# Reading an antibody interface with a DM2 domain-containing protein

The target is a bacterial DM2 domain-containing protein: MAAKNNALNKPVNLTPELENVVGKGPMTRAQVTSKVWDHIKANDLQDSKDRRQINPDAKLGAVIGTEQISMFKMTGAVSKHMS

The starting antibody Fv, with each chain numbered sequentially: VH: EVQLVESGGGLVQPGGSLRLSCAASGFTFSLRRMNWVRQAPGKGLEWVGEILPKPRGYTTHYAESVKGRFTISRDDSKNSLYLQMNSLKTEDTAVYYCARNIVFRNEGGRLTVGLGPWGQGTTVTVSS VL: DIVMTQTPLSLSVTPGQPASISCKSSQSLLMKFGNSELNWVLQKPGQSPQRLIYEVSNRFSGVPDRFSGSGSGTDFTLKISRVEAEDVGVYYCMQYLSGFTFGQGTKLEIK

Structure prediction before any mutation:
């Protein structure tokens, strides 16, 4: 049985802004991604014309900016709040 | 126990107007995106438009075929969705359904979105 | 605009035999986690539409396991392993990535 690379399974520290969205850290990057998407879906933040685009609310906006952002670019913005 | 009941359909002449209603129960209506979908006689399903819930500003979006003629609105205090249809054309003849978005966890534990349940429909006939 | 194309548009099946319906999208429906925003809907004669399959392959509660979905990206298939009389109706694929759009529908009949 081959072991997976565990970089994604290491807990990371979160900024207060990101904790306001995903809950108190530390947690893995995979957990952060999942909880960010739970927030997006629960608050209806996907754009109707292209659901790959995110229209942030105030909480998520503190992490990724307030303007519409693609889900691909959002990953980079969220990563700046993890260490 | 989720119910969506459309009403207000009828016979109307071209150029006329008609207002459809959808009464909702069994869920938190004010938190859900709502949709109108129609089906012309003998034809397939066509999405008409949507209205977002209050936290998303009640924003509406429409299919190109109805844009400028139809207006979707809602009254969260009455759990009601509306479709105001103006400048009706014979092509607008259809059964009109309302449907909500649902949010649920998929097999992988992530939230996902589906469409439904659907109401029973109300029939609009646009004929001279 | 994402166009959904179904084939065949009509299908006549002997009871107990399999059925297969193809749906192609004009653009990829893939999302971040490898999932695709493709659903299947059934409209039985005289009834309103009912949900069948979400995210390509997942059955809604109450949908028999003889229904299965597969595919990814732009090419999707709905299969019924053994068609029963209550399966008659029109099957639609539907995308949710960019607004909603439906395929033209596939009418399933018993011969």

Every structure and binding outcome here comes from prediction, and none has been measured.

## Around target Arg51

What happens with heavy-chain E50Y + light-chain Y96L? The design ranks lower than the starting antibody, which remains the template. In that template, heavy-chain Glu50 forms a salt bridge with target Arg51 and a hydrogen bond with target Ser48, while light-chain Tyr96 lies against Arg51 and hydrogen-bonds to it. The variant cannot be placed reliably, so the loss of these polar partners is only a plausible explanation.

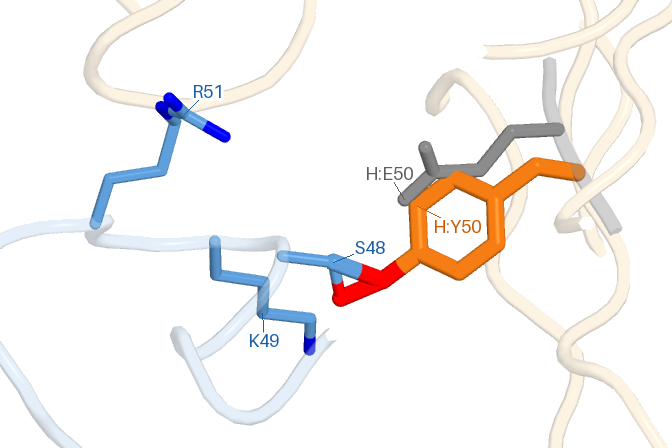
Heavy-chain E50Y near target Ser48, Lys49 and Arg51, with the old side chain gray, the new one orange and target residues blue. Here and below, any dashes link polar atoms that lie close in one sampled model; only those that persist from model to model count as bonds in the text.

How about adding negative charge with light-chain L29D+Y96E? This is predicted to impair binding. Light-chain Leu29 only grazes target Arg52, whereas Tyr96 engages target Arg51 closely. Acids might seem natural partners for arginines, but no dependable binding geometry emerges to show such pairing.

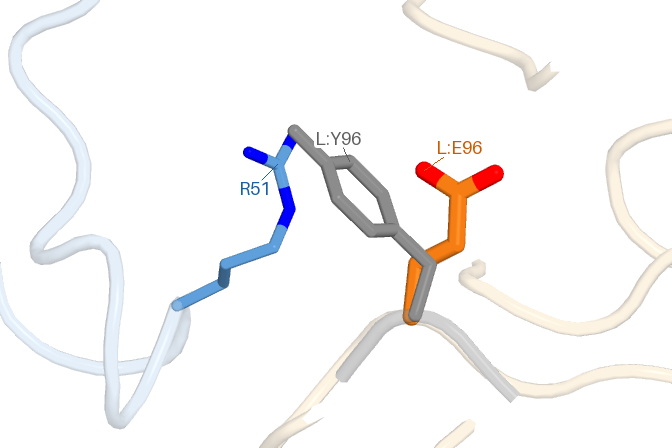
Light-chain Y96E beside target Arg51.

## Light-chain loops at target Trp37 and Asp50

What if a lysine leaves one loop and appears in another, through light-chain K32I+S98K? The design far outperforms the template in silico and replaces it. Ile32 gives up the lysine's hydrogen bond to target Thr75 but still rests against target Trp37 and Met71, nonpolar neighbors that plausibly suit it. Lys98 trades the serine's hydrogen bond to the target Lys49 backbone for contact with the acidic target Asp50, although the positive target Arg52 is also close. Either mutation, or both, could account for the gain.

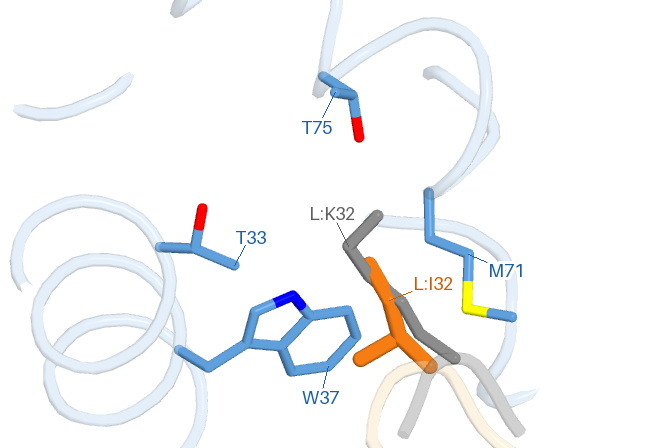
Light-chain K32I among target Thr33, Trp37, Met71 and Thr75.

## Heavy-chain loops at target Lys41 and Asp44

Where does heavy-chain R33T+R56K+V103T + light-chain G99A land? It ranks lower than the template. Thr33 loses the arginine's salt bridge with target Asp44 and its hydrogen bond to target Ser48. Lys56 stays against Asp44 but leaves target Leu45 and Asn55, bonding instead to the target backbone at Asn43 and Asp44. Thr103 and Ala99 behave much like their predecessors, so suspicion falls on the arginine replacements, though neither is isolated.

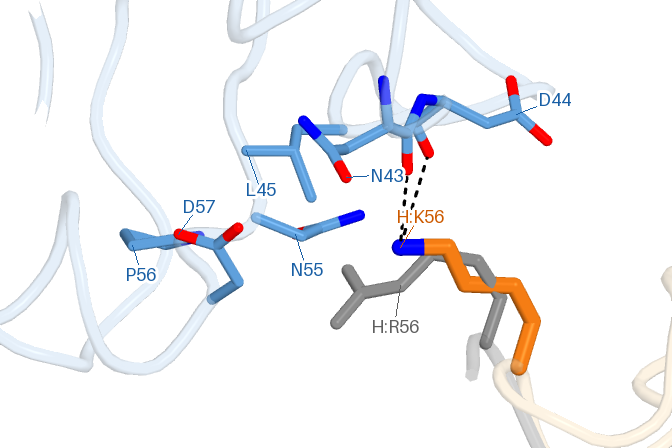
Heavy-chain R56K near target Asn43, Asp44, Leu45 and Asn55.

What would you expect from heavy-chain R33A+G109P+V113W + light-chain Y96T? The combination is predicted to destabilize the complex substantially. Trp113 reaches further than valine, lying against target Lys41, Gln46 and Arg51 and hydrogen-bonding to Gln46. However, Ala33 loses the salt bridge to target Asp44, Thr96 scarcely reaches Arg51, and heavy-chain Arg56 no longer rests on target Asp44 and Leu45. Pro109, like the glycine, makes no lasting contact. The tryptophan's new contacts apparently do not offset these losses.

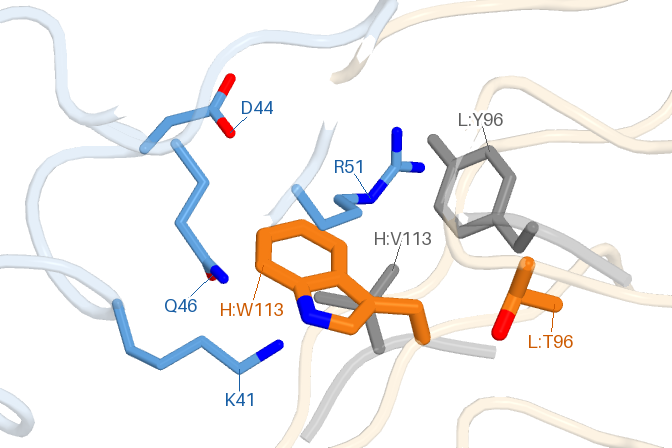
Heavy-chain V113W + light-chain Y96T near target Lys41, Asp44, Gln46 and Arg51, with the old binder laid onto the new pose.

And the smaller polar side chains of heavy-chain R33S+L111N? They underperform in silico. Ser33 keeps none of the arginine's contacts. Leu111 sits against target Asp38 and Ala42, with a backbone hydrogen bond to Asp38, while Asn111 meets target Lys41 instead. Heavy-chain Arg56 also changes backbone partners and leaves target Leu45, suggesting a wider rearrangement.

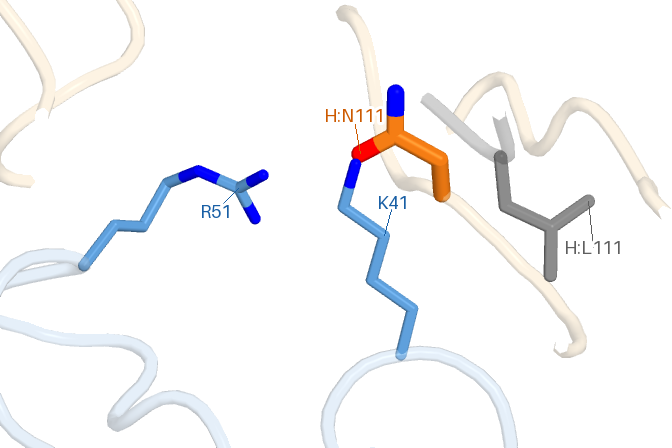
Heavy-chain L111N near target Lys41 and Arg51, with the old binder laid onto the new pose.

## Along the target loop from Ser48 to Arg52

What comes of light-chain L29K+L97K? The design ranks far lower, and its position on the target is uncertain. In the template, Leu97 pairs its backbone with that of target Arg51 and nestles against target Arg51 and Arg52, while Leu29 brushes Arg52. Lysines here would bring more positive charge to those arginines, making repulsion a reasonable inference.

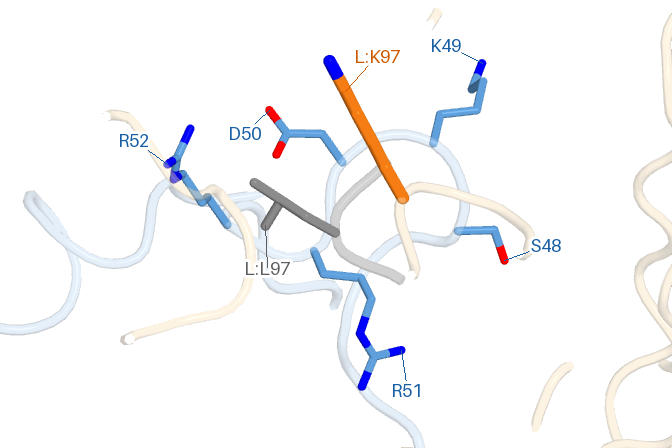
Light-chain L97K beside target Ser48 through Arg52, with the variant laid onto the template's pose.

How does heavy-chain R56S+V113M + light-chain L97T+K98D fare? It is predicted to impair binding severely, with no trustworthy arrangement to inspect. Val113 is marginal in the template, but Arg56 contacts target Asp44, Leu45 and Asn55, Leu97 meets target Arg51 and Arg52, and Lys98 touches target Asp50. Shorter side chains may forfeit these contacts, and Asp98 could repel Asp50.

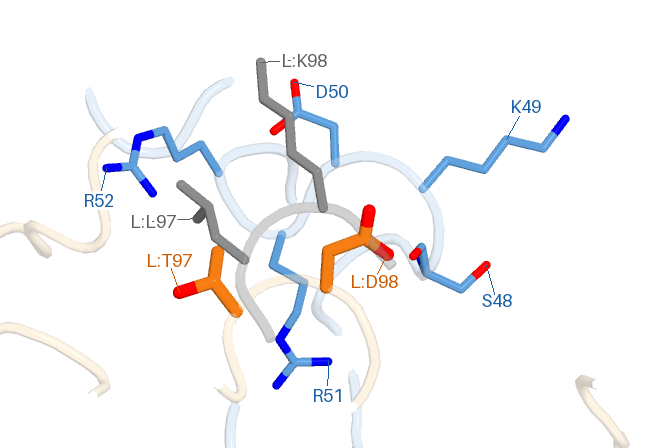
Light-chain L97T+K98D beside target Ser48 through Arg52.

What about heavy-chain R56K+R110K + light-chain F33R+L97F? This design underperforms by a wide margin in silico and has no reliable placement. The heavy-chain mutations preserve charge, though not arginine's hydrogen-bonding geometry, and Arg110 only skims the target. F33R puts a charge where a ring meets target Thr33, Ser34 and Trp37, while L97F adds bulk beside target Arg51 and Arg52. Several causes are plausible, and they cannot be separated.

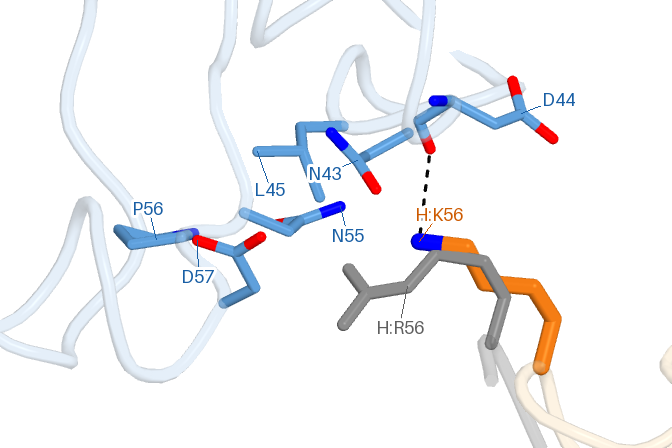
Heavy-chain R56K with target Asn43 through Leu45 and Asn55 through Asp57.

What does light-chain G99L do alone? It is predicted to stabilize the complex, and this design becomes the template. Leu99 preserves the glycine's backbone hydrogen bond with target Ser48 and adds packing against target Ser48 and Lys49. The extra contact surface probably outweighs the loss of a hydrogen bond from heavy-chain His61 to Ser48.

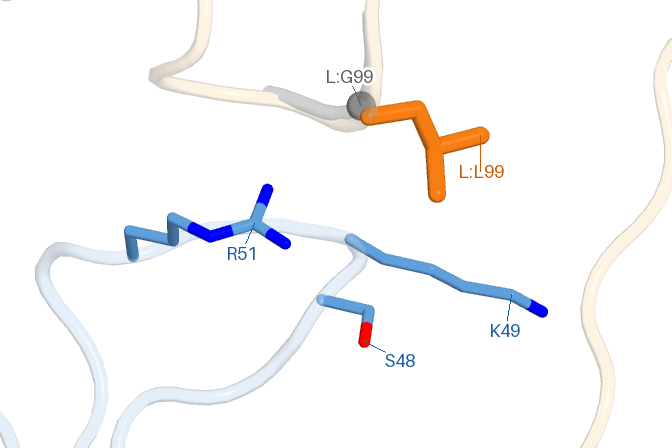
Light-chain G99L near target Ser48, Lys49 and Arg51.

Which way does heavy-chain R33I+L52N+G114E + light-chain Y96R go? It ranks higher, and all four mutations pass into the template. Ile33 stays against target Asp44, giving up the salt bridge and the hydrogen bond to target Ser48 but removing a positive charge near target Arg51. Asn52 remains peripheral, and Glu114 makes no persistent target contact.

Arg96 retains the backbone hydrogen bond to Arg51, yet loses the tyrosine's packing and brings its own positive charge close. Meanwhile, Arg51 exchanges packing with light-chain Leu97 for packing with light-chain Phe100, and gains a bond to the light-chain Lys98 backbone. This reorganization may help, but the contacts do not clearly explain the gain.

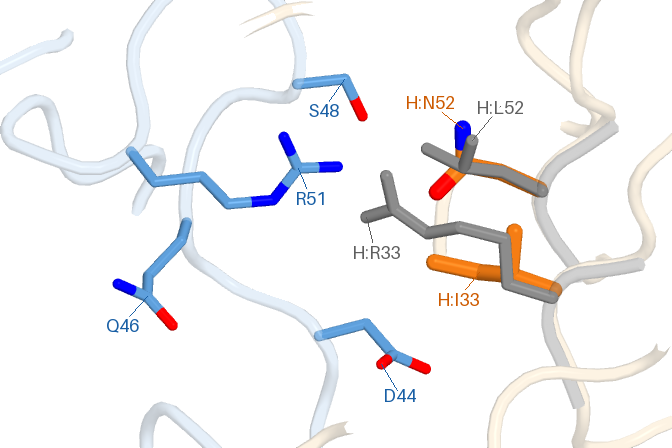
Heavy-chain R33I+L52N near target Asp44, Gln46, Ser48 and Arg51.

## CDR-H3 and the surrounding loops

What follows from reversing a charge with heavy-chain R105D? Binding is predicted to be greatly impaired, and the complex can no longer be modelled with confidence. Arg105 forms a salt bridge with Asp38 on a target helix. Aspartate would turn that attraction into repulsion, the likeliest reading of this isolated mutation.

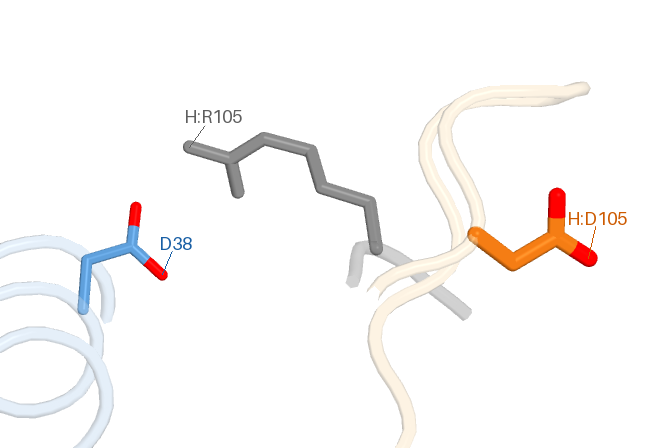
Heavy-chain R105D beside target Asp38, with the variant laid onto the template's pose.

Does the hydroxyl added by heavy-chain F104Y matter? The design ranks lower. Neither ring contacts the target consistently. Elsewhere, heavy-chain Leu111 gains contact with target Ala42 and heavy-chain His61 loses its packing against target Ser48, shifts that offer no clear explanation.

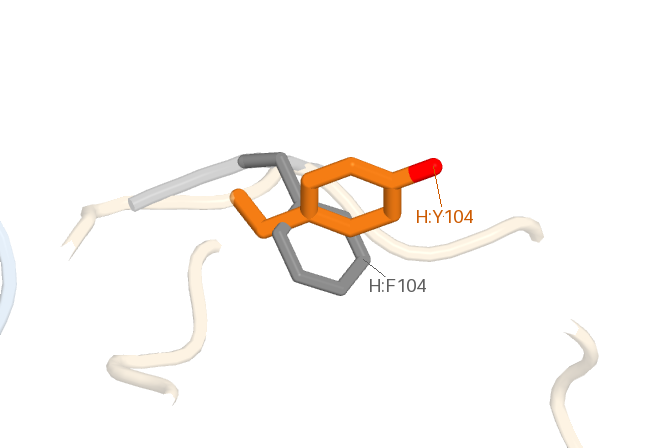
Heavy-chain F104Y, with no target residue close enough to draw.

How would you place heavy-chain R56H + light-chain F33Y+K98L+L99W? It ranks far lower than the template. His56 bonds to the target Asn43 backbone, giving up the arginine's hold on target Asp44 and Leu45. Tyr33 keeps the phenylalanine's contacts, Leu98 loses the backbone bond to target Arg51, and Trp99 shifts its backbone pairing from target Ser48 to Lys49. Light-chain Ser28 and Leu30 also lose their backbone bonds to target Arg52, suggesting a disturbed fit along that loop.

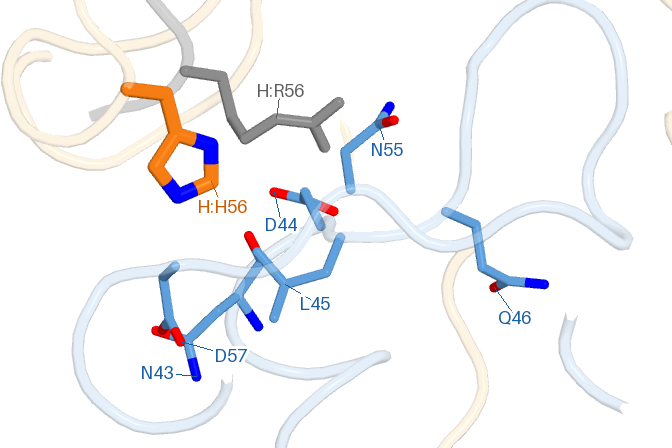
Heavy-chain R56H near target Asn43, Asp44, Leu45 and Asn55.

What about the pair heavy-chain F104Y+N106R? It underperforms in silico, so the template stands. Neither position holds a contact with the target before or after, leaving the result unexplained. F104Y also ranks lower alone, and adding Arg106 does not rescue it.

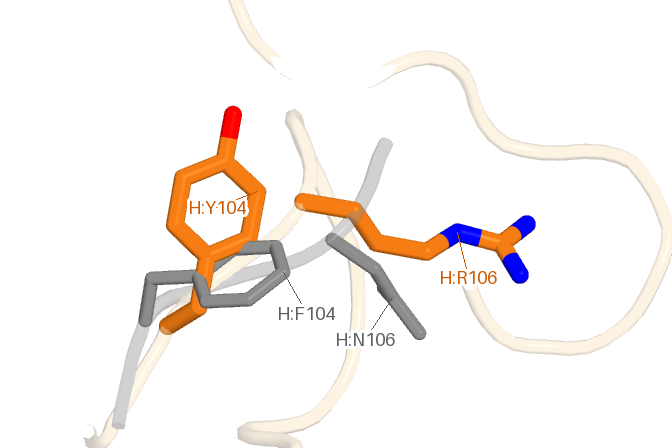
Heavy-chain F104Y+N106R, with no target residue close enough to draw.

## The interface as a whole

The best design carries heavy-chain R33I+L52N+G114E + light-chain K32I+Y96R+S98K+G99L and far outperforms the starting antibody in silico.

Its sequence is: VH: EVQLVESGGGLVQPGGSLRLSCAASGFTFSLRIMNWVRQAPGKGLEWVGEINPKPRGYTTHYAESVKGRFTISRDDSKNSLYLQMNSLKTEDTAVYYCARNIVFRNEGGRLTVELGPWGQGTTVTVSS VL: DIVMTQTPLSLSVTPGQPASISCKSSQSLLMIFGNSELNWVLQKPGQSPQRLIYEVSNRFSGVPDRFSGSGSGTDFTLKISRVEAEDVGVYYCMQRLKLFTFGQGTKLEIK

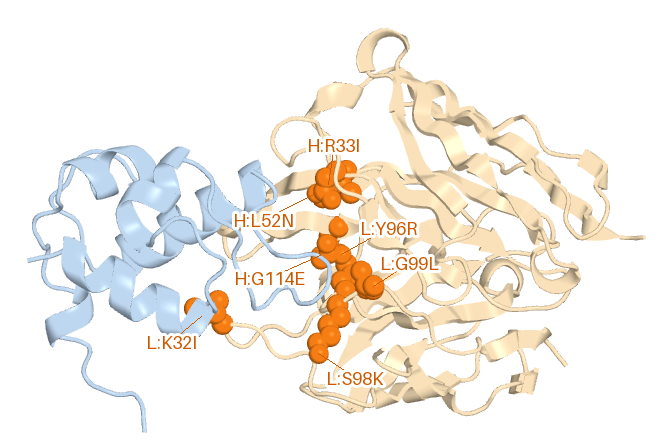
The whole final complex, with the target pale blue, the binder pale orange and side chains that differ from the start as orange spheres.

What does this target want from a binder? The predictions favor arginine at heavy-chain 105, opposite target Asp38. The best design also retains heavy-chain Glu50 against target Arg51, heavy-chain Arg56 across target Asp44 and Leu45, and heavy-chain Leu111 on the target helix, although these are only ever replaced alongside other mutations.

Around target Trp37 and Met71, the favored side chains are nonpolar: light-chain Met31, Ile32 and Phe33. Along target Ser48 to Arg52, the predictions favor backbone hydrogen bonds supported by packing from light-chain Leu97, Lys98 and Leu99, with the clearest evidence for Leu99. Heavy-chain Ile33 and light-chain Arg96 are supported only as part of their combination, since designs with other replacements at those positions rank lower.

The predictions argue against an acid at heavy-chain 105 and tyrosine at heavy-chain 104. More tentatively, they discourage shortening heavy-chain Arg56, replacing light-chain Leu97, placing a charge at light-chain 33, or disturbing the backbone bonds that hold the target loop.